Designing a minibinder against a Trichomonas vaginalis DUF3447 domain-containing protein

A histidine in a short loop, flanked by helices bearing hydrophobic side chains, marks this site on the DUF3447 domain-containing protein of Trichomonas vaginalis. Every structure and binding outcome described here comes from computation rather than experiment.

Target sequence: MFDSENFDIHTENTIYRAIMHNDLEKFILFTERGEFDKDQKLESHLYPPFHRPFSLLELCCYHGAADCFKLLRTKFSSEITLTCLQFSFLGGNPEIMSECLKYQTPDYKCMEYAIVSHNIDFVTFLMNEYNIAIYLILNHF

Starting binder, 74 residues: MKVEEIAERIAKKLREKAEKYDLRYVTIDLVKELMKDFKEENPNPDDKDVLDYLKLIRKVLKKEVKKYLKEKKQ

Computed backbone of the complex, before any changes:
Amino acid sequence: MFDSENFDIHTENTIYRAIMHNDLEKFILFTERGEFDKDQKLESHLYPPFHRPFSLLELCCYHGAADCFKLLRTKFSSEITLTCLQFSFLGGNPEIMSECLKYQTPDYKCMEYAIVSHNIDFVTFLMNEYNIAIYLILNHF
Amino acid sequence: MKVEEIAERIAKKLREKAEKYDLRYVTIDLVKELMKDFKEENPNPDDKDVLDYLKLIRKVLKKEVKKYLKEKKQ
Repeated sequence: MFDSENFDIHTENTIYRAIMHNDLEKFILFTERGEFDKDQKLESHLYPPFHRPFSLLELCCYHGAADCFKLLRTKFSSEITLTCLQFSFLGGNPEIMSECLKYQTPDYKCMEYAIVSHNIDFVTFLMNEYNIAIYLILNHF
Repeated sequence: MKVEEIAERIAKKLREKAEKYDLRYVTIDLVKELMKDFKEENPNPDDKDVLDYLKLIRKVLKKEVKKYLKEKKQ
């Protein structure tokens, strides 16, 4: 269901909107506020339901926000989780994906996300480099 | 499923949902629905079958999204 109470987080002037647009200037301004929490998490129905809140870095991976991603990594040492790698297949940014691959190994969720993103290059990459068979993912649909 | 049927389903979903919801999320949900139907119609596909179908979805979806966006501007 796409109707979410958290839809306004991307329409209002928030750190999450800055991530959605990869707006580094606004993102930096939010990180410089006194109440900024580098470990803050977001729960929203706009993102795949893992029954867990998501970190700023995970949201960067989802949105392909490479500049915000790099800032979080270099200035705040934000952790690359398995969710980061999984979301990078939805965000579609190869630079983010390549960095995440240094710390995480693709699983079948990565293939599922590559498929729903209809990104043929990512699907074939996962097939060829990690031997993940796409016919086996059909059980998740 | 025929290409025309896929295009009609995509166009319908875009008109119903894309004004209210993020277009990216709508297209993800569309692809999930199409893959579910493919599974029901093709109980024992190999990787090539799935990849060929996904390539078809990608082509039709891109075309229908472009058409939807043009109509929205008018």

In the starting model, binder helix 2 runs from target Y62 and L90 past V116 to L138 and F141. Helix 3 returns along target I134, I120 and the histidine, H118. All edits are to the binder, and each variant is built on the best design so far.

Introducing D47L sharply lowers predicted affinity. Binder D47, early in helix 3, hydrogen-bonds to the backbone of target I134 and Y135 and also touches M127 and A133. With leucine, the binder cannot be placed reliably, perhaps because a hydrocarbon side chain offers no polar anchor.

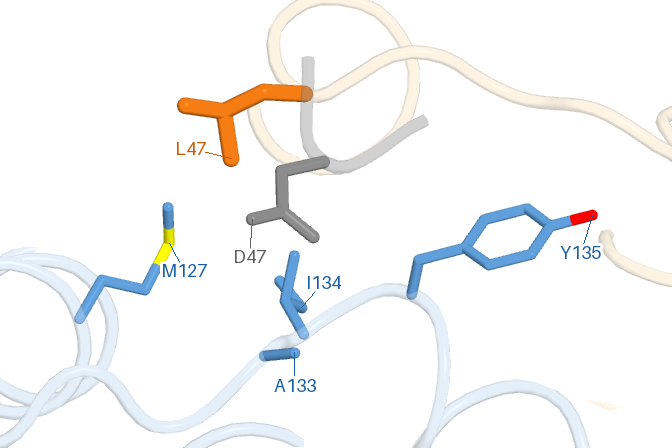
D47L beside target M127, A133, I134 and Y135, with the old side chain gray, the new one orange and target residues blue. These views use one predicted model apiece and draw its polar contacts as dashes; the text goes by what most predictions agree on, which may be fewer bonds.

L54N probably binds more loosely than the best design so far, by prediction. Binder L54 lies against target I115, H118 and I120. Asparagine adds hydrogen bonds to H118 and the I115 backbone but leaves I120. The new bonds may not repay the cost of taking an amide out of water.

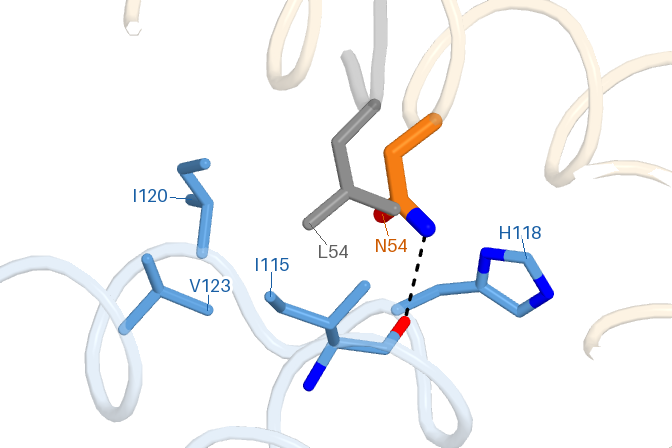
L54N with target I115, H118, I120 and V123.

The Y25F/V31A variant is modelled to bind less tightly. In helix 2, the binder's ring loses its hydroxyl and moves from target F2 to P48 and F50, while the smaller A31 still reaches target V116. Either the relocated ring or thinner cover over V116 could be responsible.

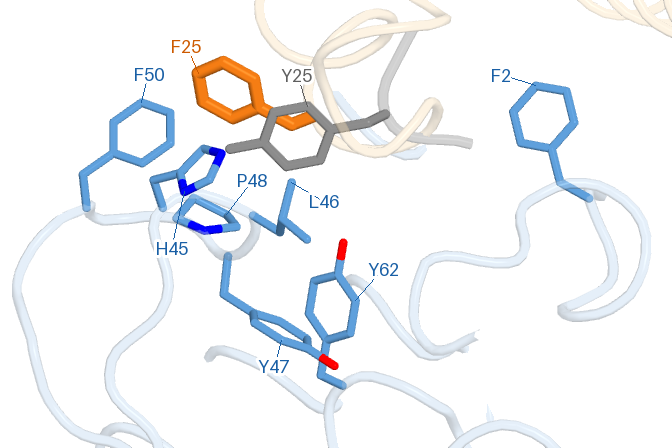
Y25F among target residues including F2, P48 and F50.

L61F, compared with the best design so far, is predicted to preserve affinity. The larger side chain keeps the leucine's contact with target H118 and extends to M1. Contacts elsewhere are both gained and lost, which may leave no net benefit, and the edit is not kept.

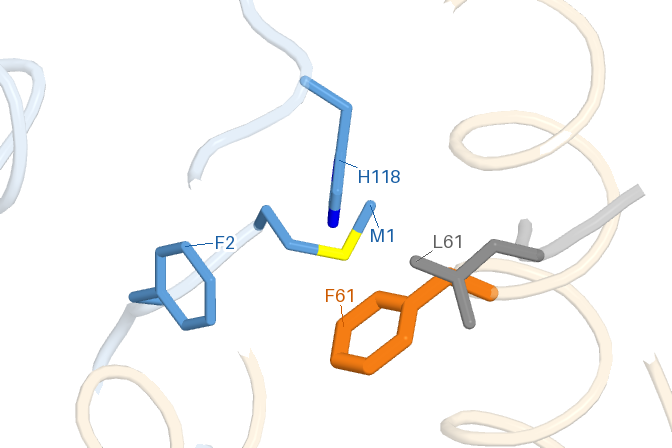
L61F with target M1, F2 and H118.

Predicted binding under V26I/K39Q is impaired. Binder position 26 has no consistent target contact with either side chain, and Q39 rests on target L138 as the lysine does. Nearby, binder K36 and F38 lose target F141 and L138 respectively, but neither edit can be singled out as the cause.

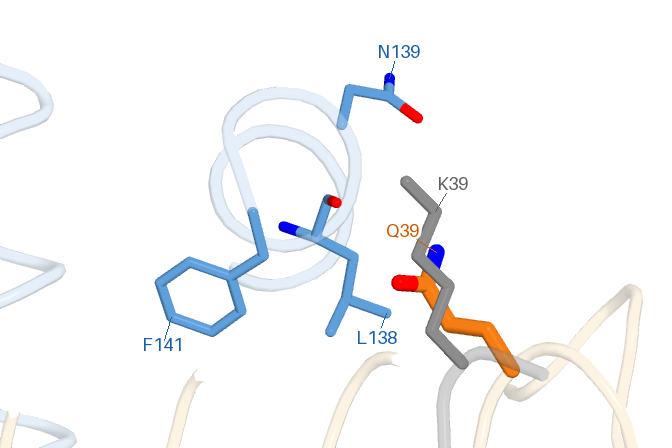
K39Q beside target L138, N139 and F141.

Introducing K55E lowers the computed affinity. Binder K55 leans on target I120, whereas glutamate only grazes it, and the whole binder shifts. Lysine's long hydrocarbon stem may suit the isoleucine better, although the reversal of charge could also matter.

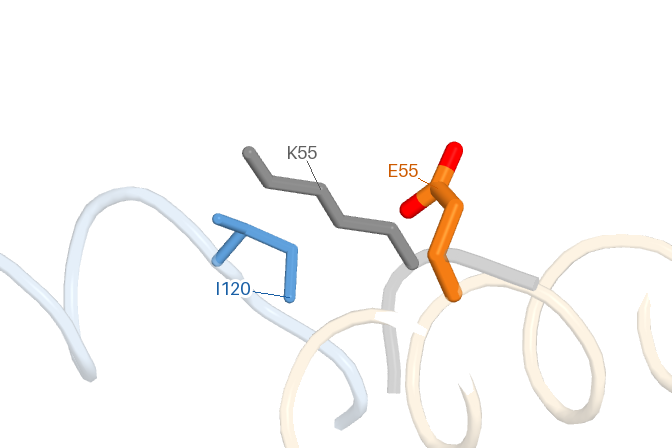
K55E next to target I120.

D47Y is expected to bind more loosely than the best design so far. Tyrosine keeps target M127 and I134 and reaches M111, but trades the hydrogen bonds to the I134 and Y135 backbone for one to that of I132. Together with D47L, this suggests that aspartate's compact polar fit is worth more here than added hydrophobic surface.

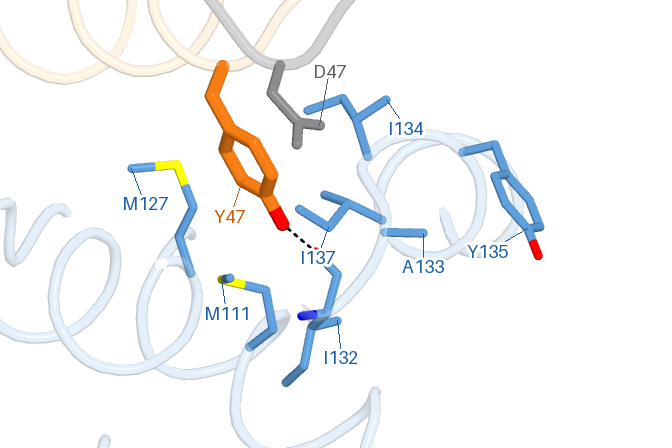
D47Y among target residues including M111, M127, I132, I134 and Y135.

The K36E variant binds less tightly in the prediction. Both side chains sit against target F141, so the local contacts do not explain the drop. Farther away, binder D47 loses its hold on target A133 and I134, which may contribute.

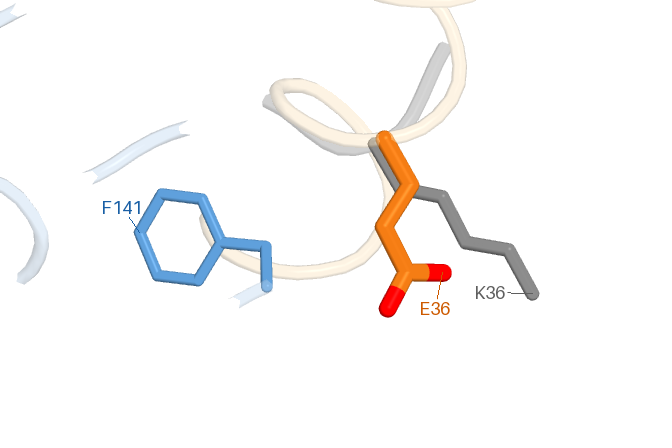
K36E next to target F141.

L51F is predicted to reduce affinity. Binder L51 touches target I120 and T124, and the ring keeps I120 while exchanging T124 for V123 and I134. Its helix 3 neighbours D47, V50 and L54 all give up some contact, suggesting that the extra bulk disturbs how the helix sits.

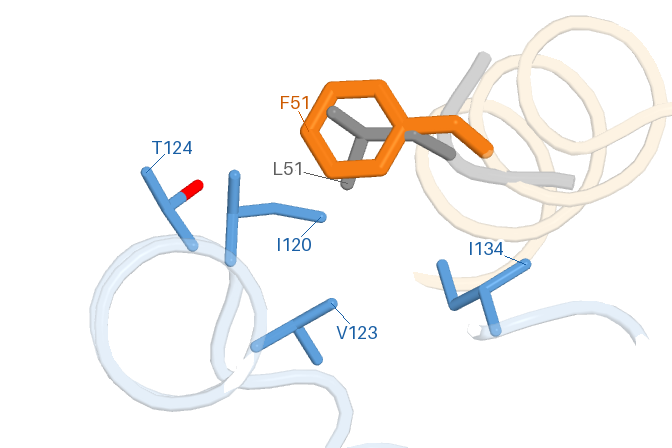
L51F with target I120, V123, T124 and I134.

Modelled binding under F38M/K55N is impaired. Binder F38 rests on target L138 and binder K55 on target I120, and both replacements hardly reach those partners. Either loss of packing could explain the result. The starting sequence remains the best design so far.

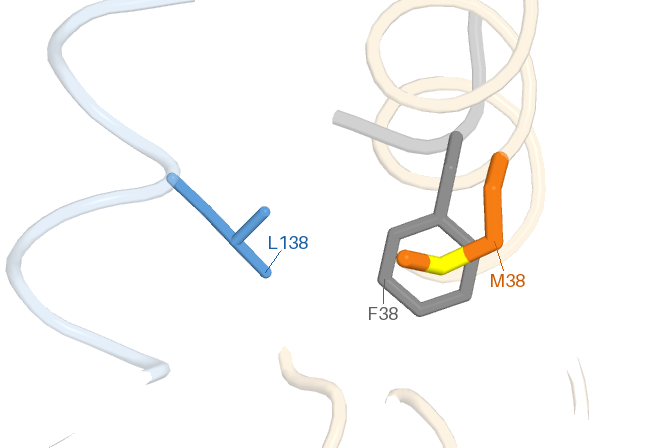
F38M next to target L138.

Introducing D22T raises predicted affinity, and the edit is carried forward. In the binder loop before helix 2, aspartate has no lasting target contact, and threonine only brushes target H10 and M20. The benefit may be indirect, since binder K20, Y21 and I28 gain contacts with target F7, L46 and Y62 respectively.

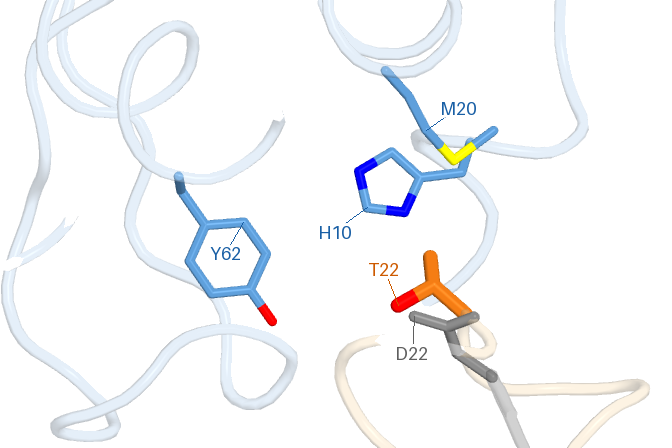
D22T with target H10, M20 and Y62.

K32R/L54A probably binds more tightly than the best design so far, as modelled, and both edits are kept. Binder K32 lies on target V116 and F141. Arginine retains F141, forms a salt bridge with E112 and hydrogen-bonds to the H140 backbone, despite the like charge of target K109 nearby. Binder A54 largely gives up the leucine's packing on target I115 and I120, and the binder settles into a new position.

Arginine's polar contacts may drive the gain, or alanine may make room for the shift, but neither edit is tried alone. Binder K32 also pairs with target E112 in several rejected variants, so a salt bridge there is no guarantee of improvement.

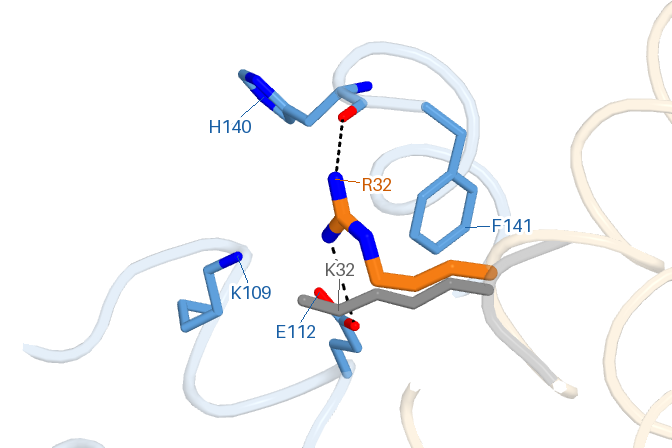
K32R with target K109, E112, H140 and F141, the old binder laid onto the new pose.

The R24I variant is predicted to bind far less tightly. Binder R24, early in helix 2, lies against target Y62 and L90 and hydrogen-bonds to the backbone of both. Isoleucine has neither the reach nor the side-chain donors for this, a likely reason why no dependable bound arrangement emerges.

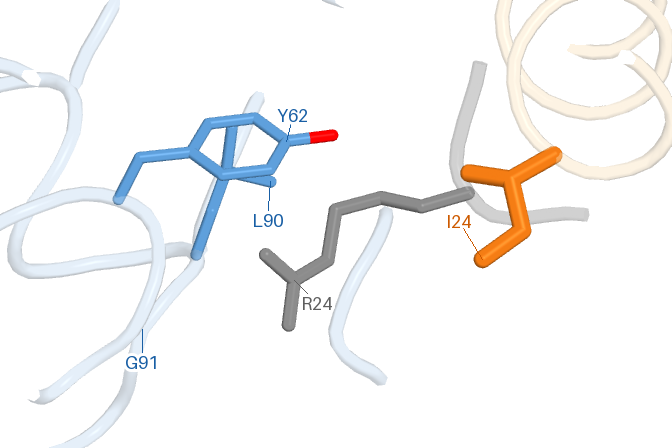
R24I laid onto the earlier design's pose, with target Y62, L90 and G91.

R24Y/Y68D, compared with the best design so far, is predicted to reduce affinity greatly. It removes both the arginine that bonds to target Y62 and L90 and the helix 3 ring that rests on target F2. The binder's placement becomes uncertain, and this variant alone cannot divide the blame.

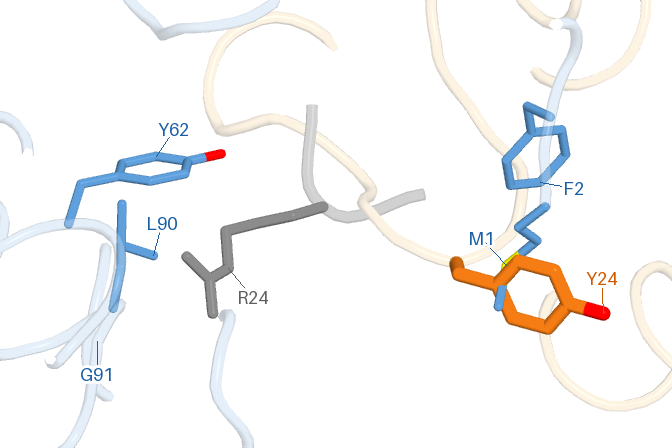
R24Y from the double variant, laid onto the earlier design's pose, with target M1, F2, Y62, L90 and G91.

Computed binding under R24Y alone is severely impaired, again without a trustworthy placement. Replacing the arginine is therefore enough, even with binder Y68 intact. Tyrosine is large and can donate a hydrogen bond, yet apparently cannot bridge the target backbone at Y62 and L90 as a guanidinium group does.

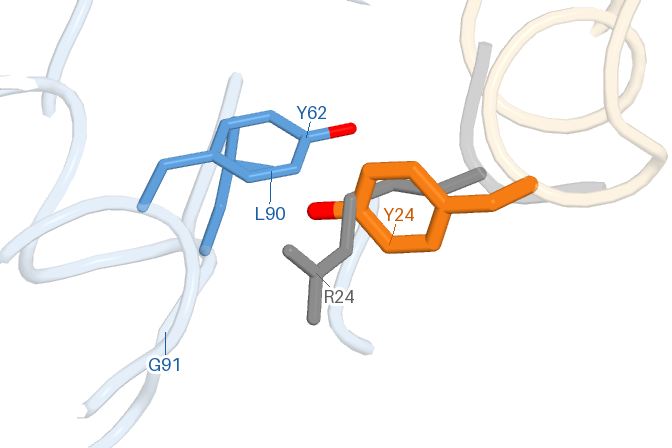
R24Y alone, laid onto the earlier design's pose, with target Y62, L90 and G91.

Introducing L69K raises the expected affinity, and the edit is kept. Late in binder helix 3, leucine makes no regular target contact, and lysine just skims target M1 and F2. A charged side chain may suit this peripheral position better, but such faint contacts do not explain the gain.

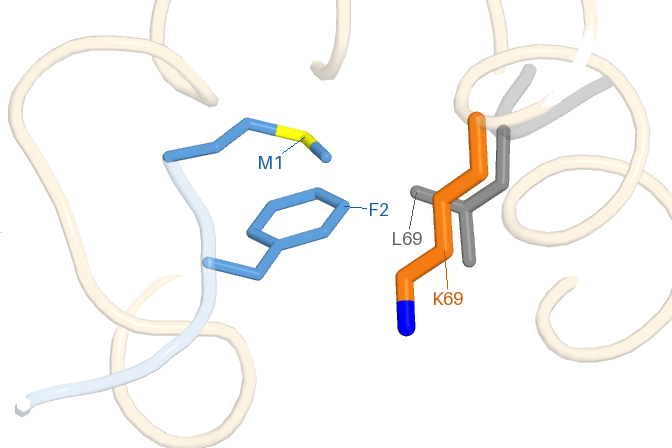
L69K with target M1 and F2.

K55R is probably indistinguishable in predicted affinity from the best design so far, and is not adopted. In this design binder K55 only grazes target H118, and arginine lightly touches H118 and I120. Both are long and positive, which may be why the exchange matters little.

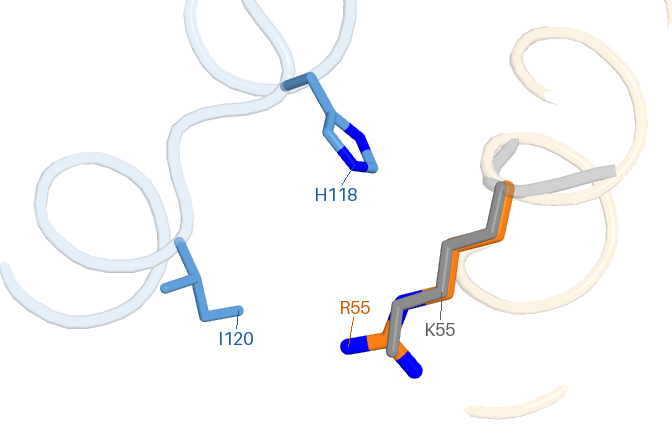
K55R with target H118 and I120.

The best design overall carries D22T/K32R/L54A/L69K and is predicted to bind far more tightly than the start, with a confidently modelled interface.

Final sequence: MKVEEIAERIAKKLREKAEKYTLRYVTIDLVRELMKDFKEENPNPDDKDVLDYAKLIRKVLKKEVKKYKKEKKQ

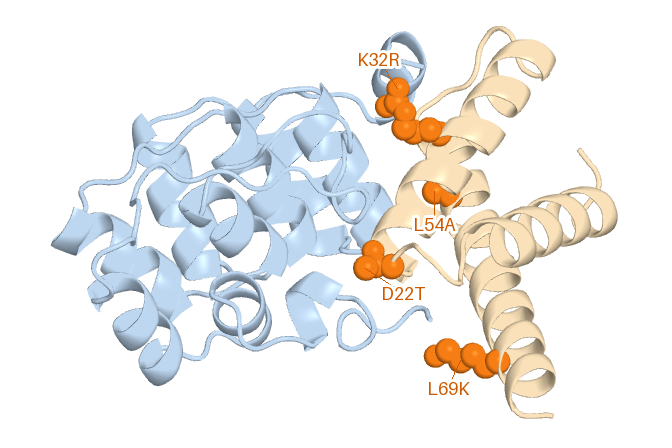
The final complex, with the target pale blue, the binder pale orange and side chains that differ from the start as orange spheres.

The predictions favor a binder that grips the target's backbone at both ends of a largely hydrophobic surface. At one end, binder position 24 calls for arginine, bonding to target Y62 and L90. At the other, position 47 calls for aspartate, bonding to target I134 and Y135. Aliphatic and aromatic replacements lower predicted affinity at both.

Between these anchors, the favored design covers target V116 with binder T27, I28 and V31, target L138 with binder M35, F38 and V50, and target I134 with binder V50 and L51. Binder Y25 lies along the target loop from H45 to F50, and binder L14, A18, L23, V26 and V65 surround target F2. Many of these positions are never varied, so their importance is inferred from structure alone.

The predictions also favor binder R32, facing target E112, in combination with a small alanine at 54, along with threonine at 22 and lysine at 69 on the margins. A long, positive side chain appears to suit binder position 55. Besides losing either anchor, the changes they disfavor include glutamate at binder 36 or 55, asparagine at 54 and a bulky phenylalanine at 51, even when such an edit brings new contacts.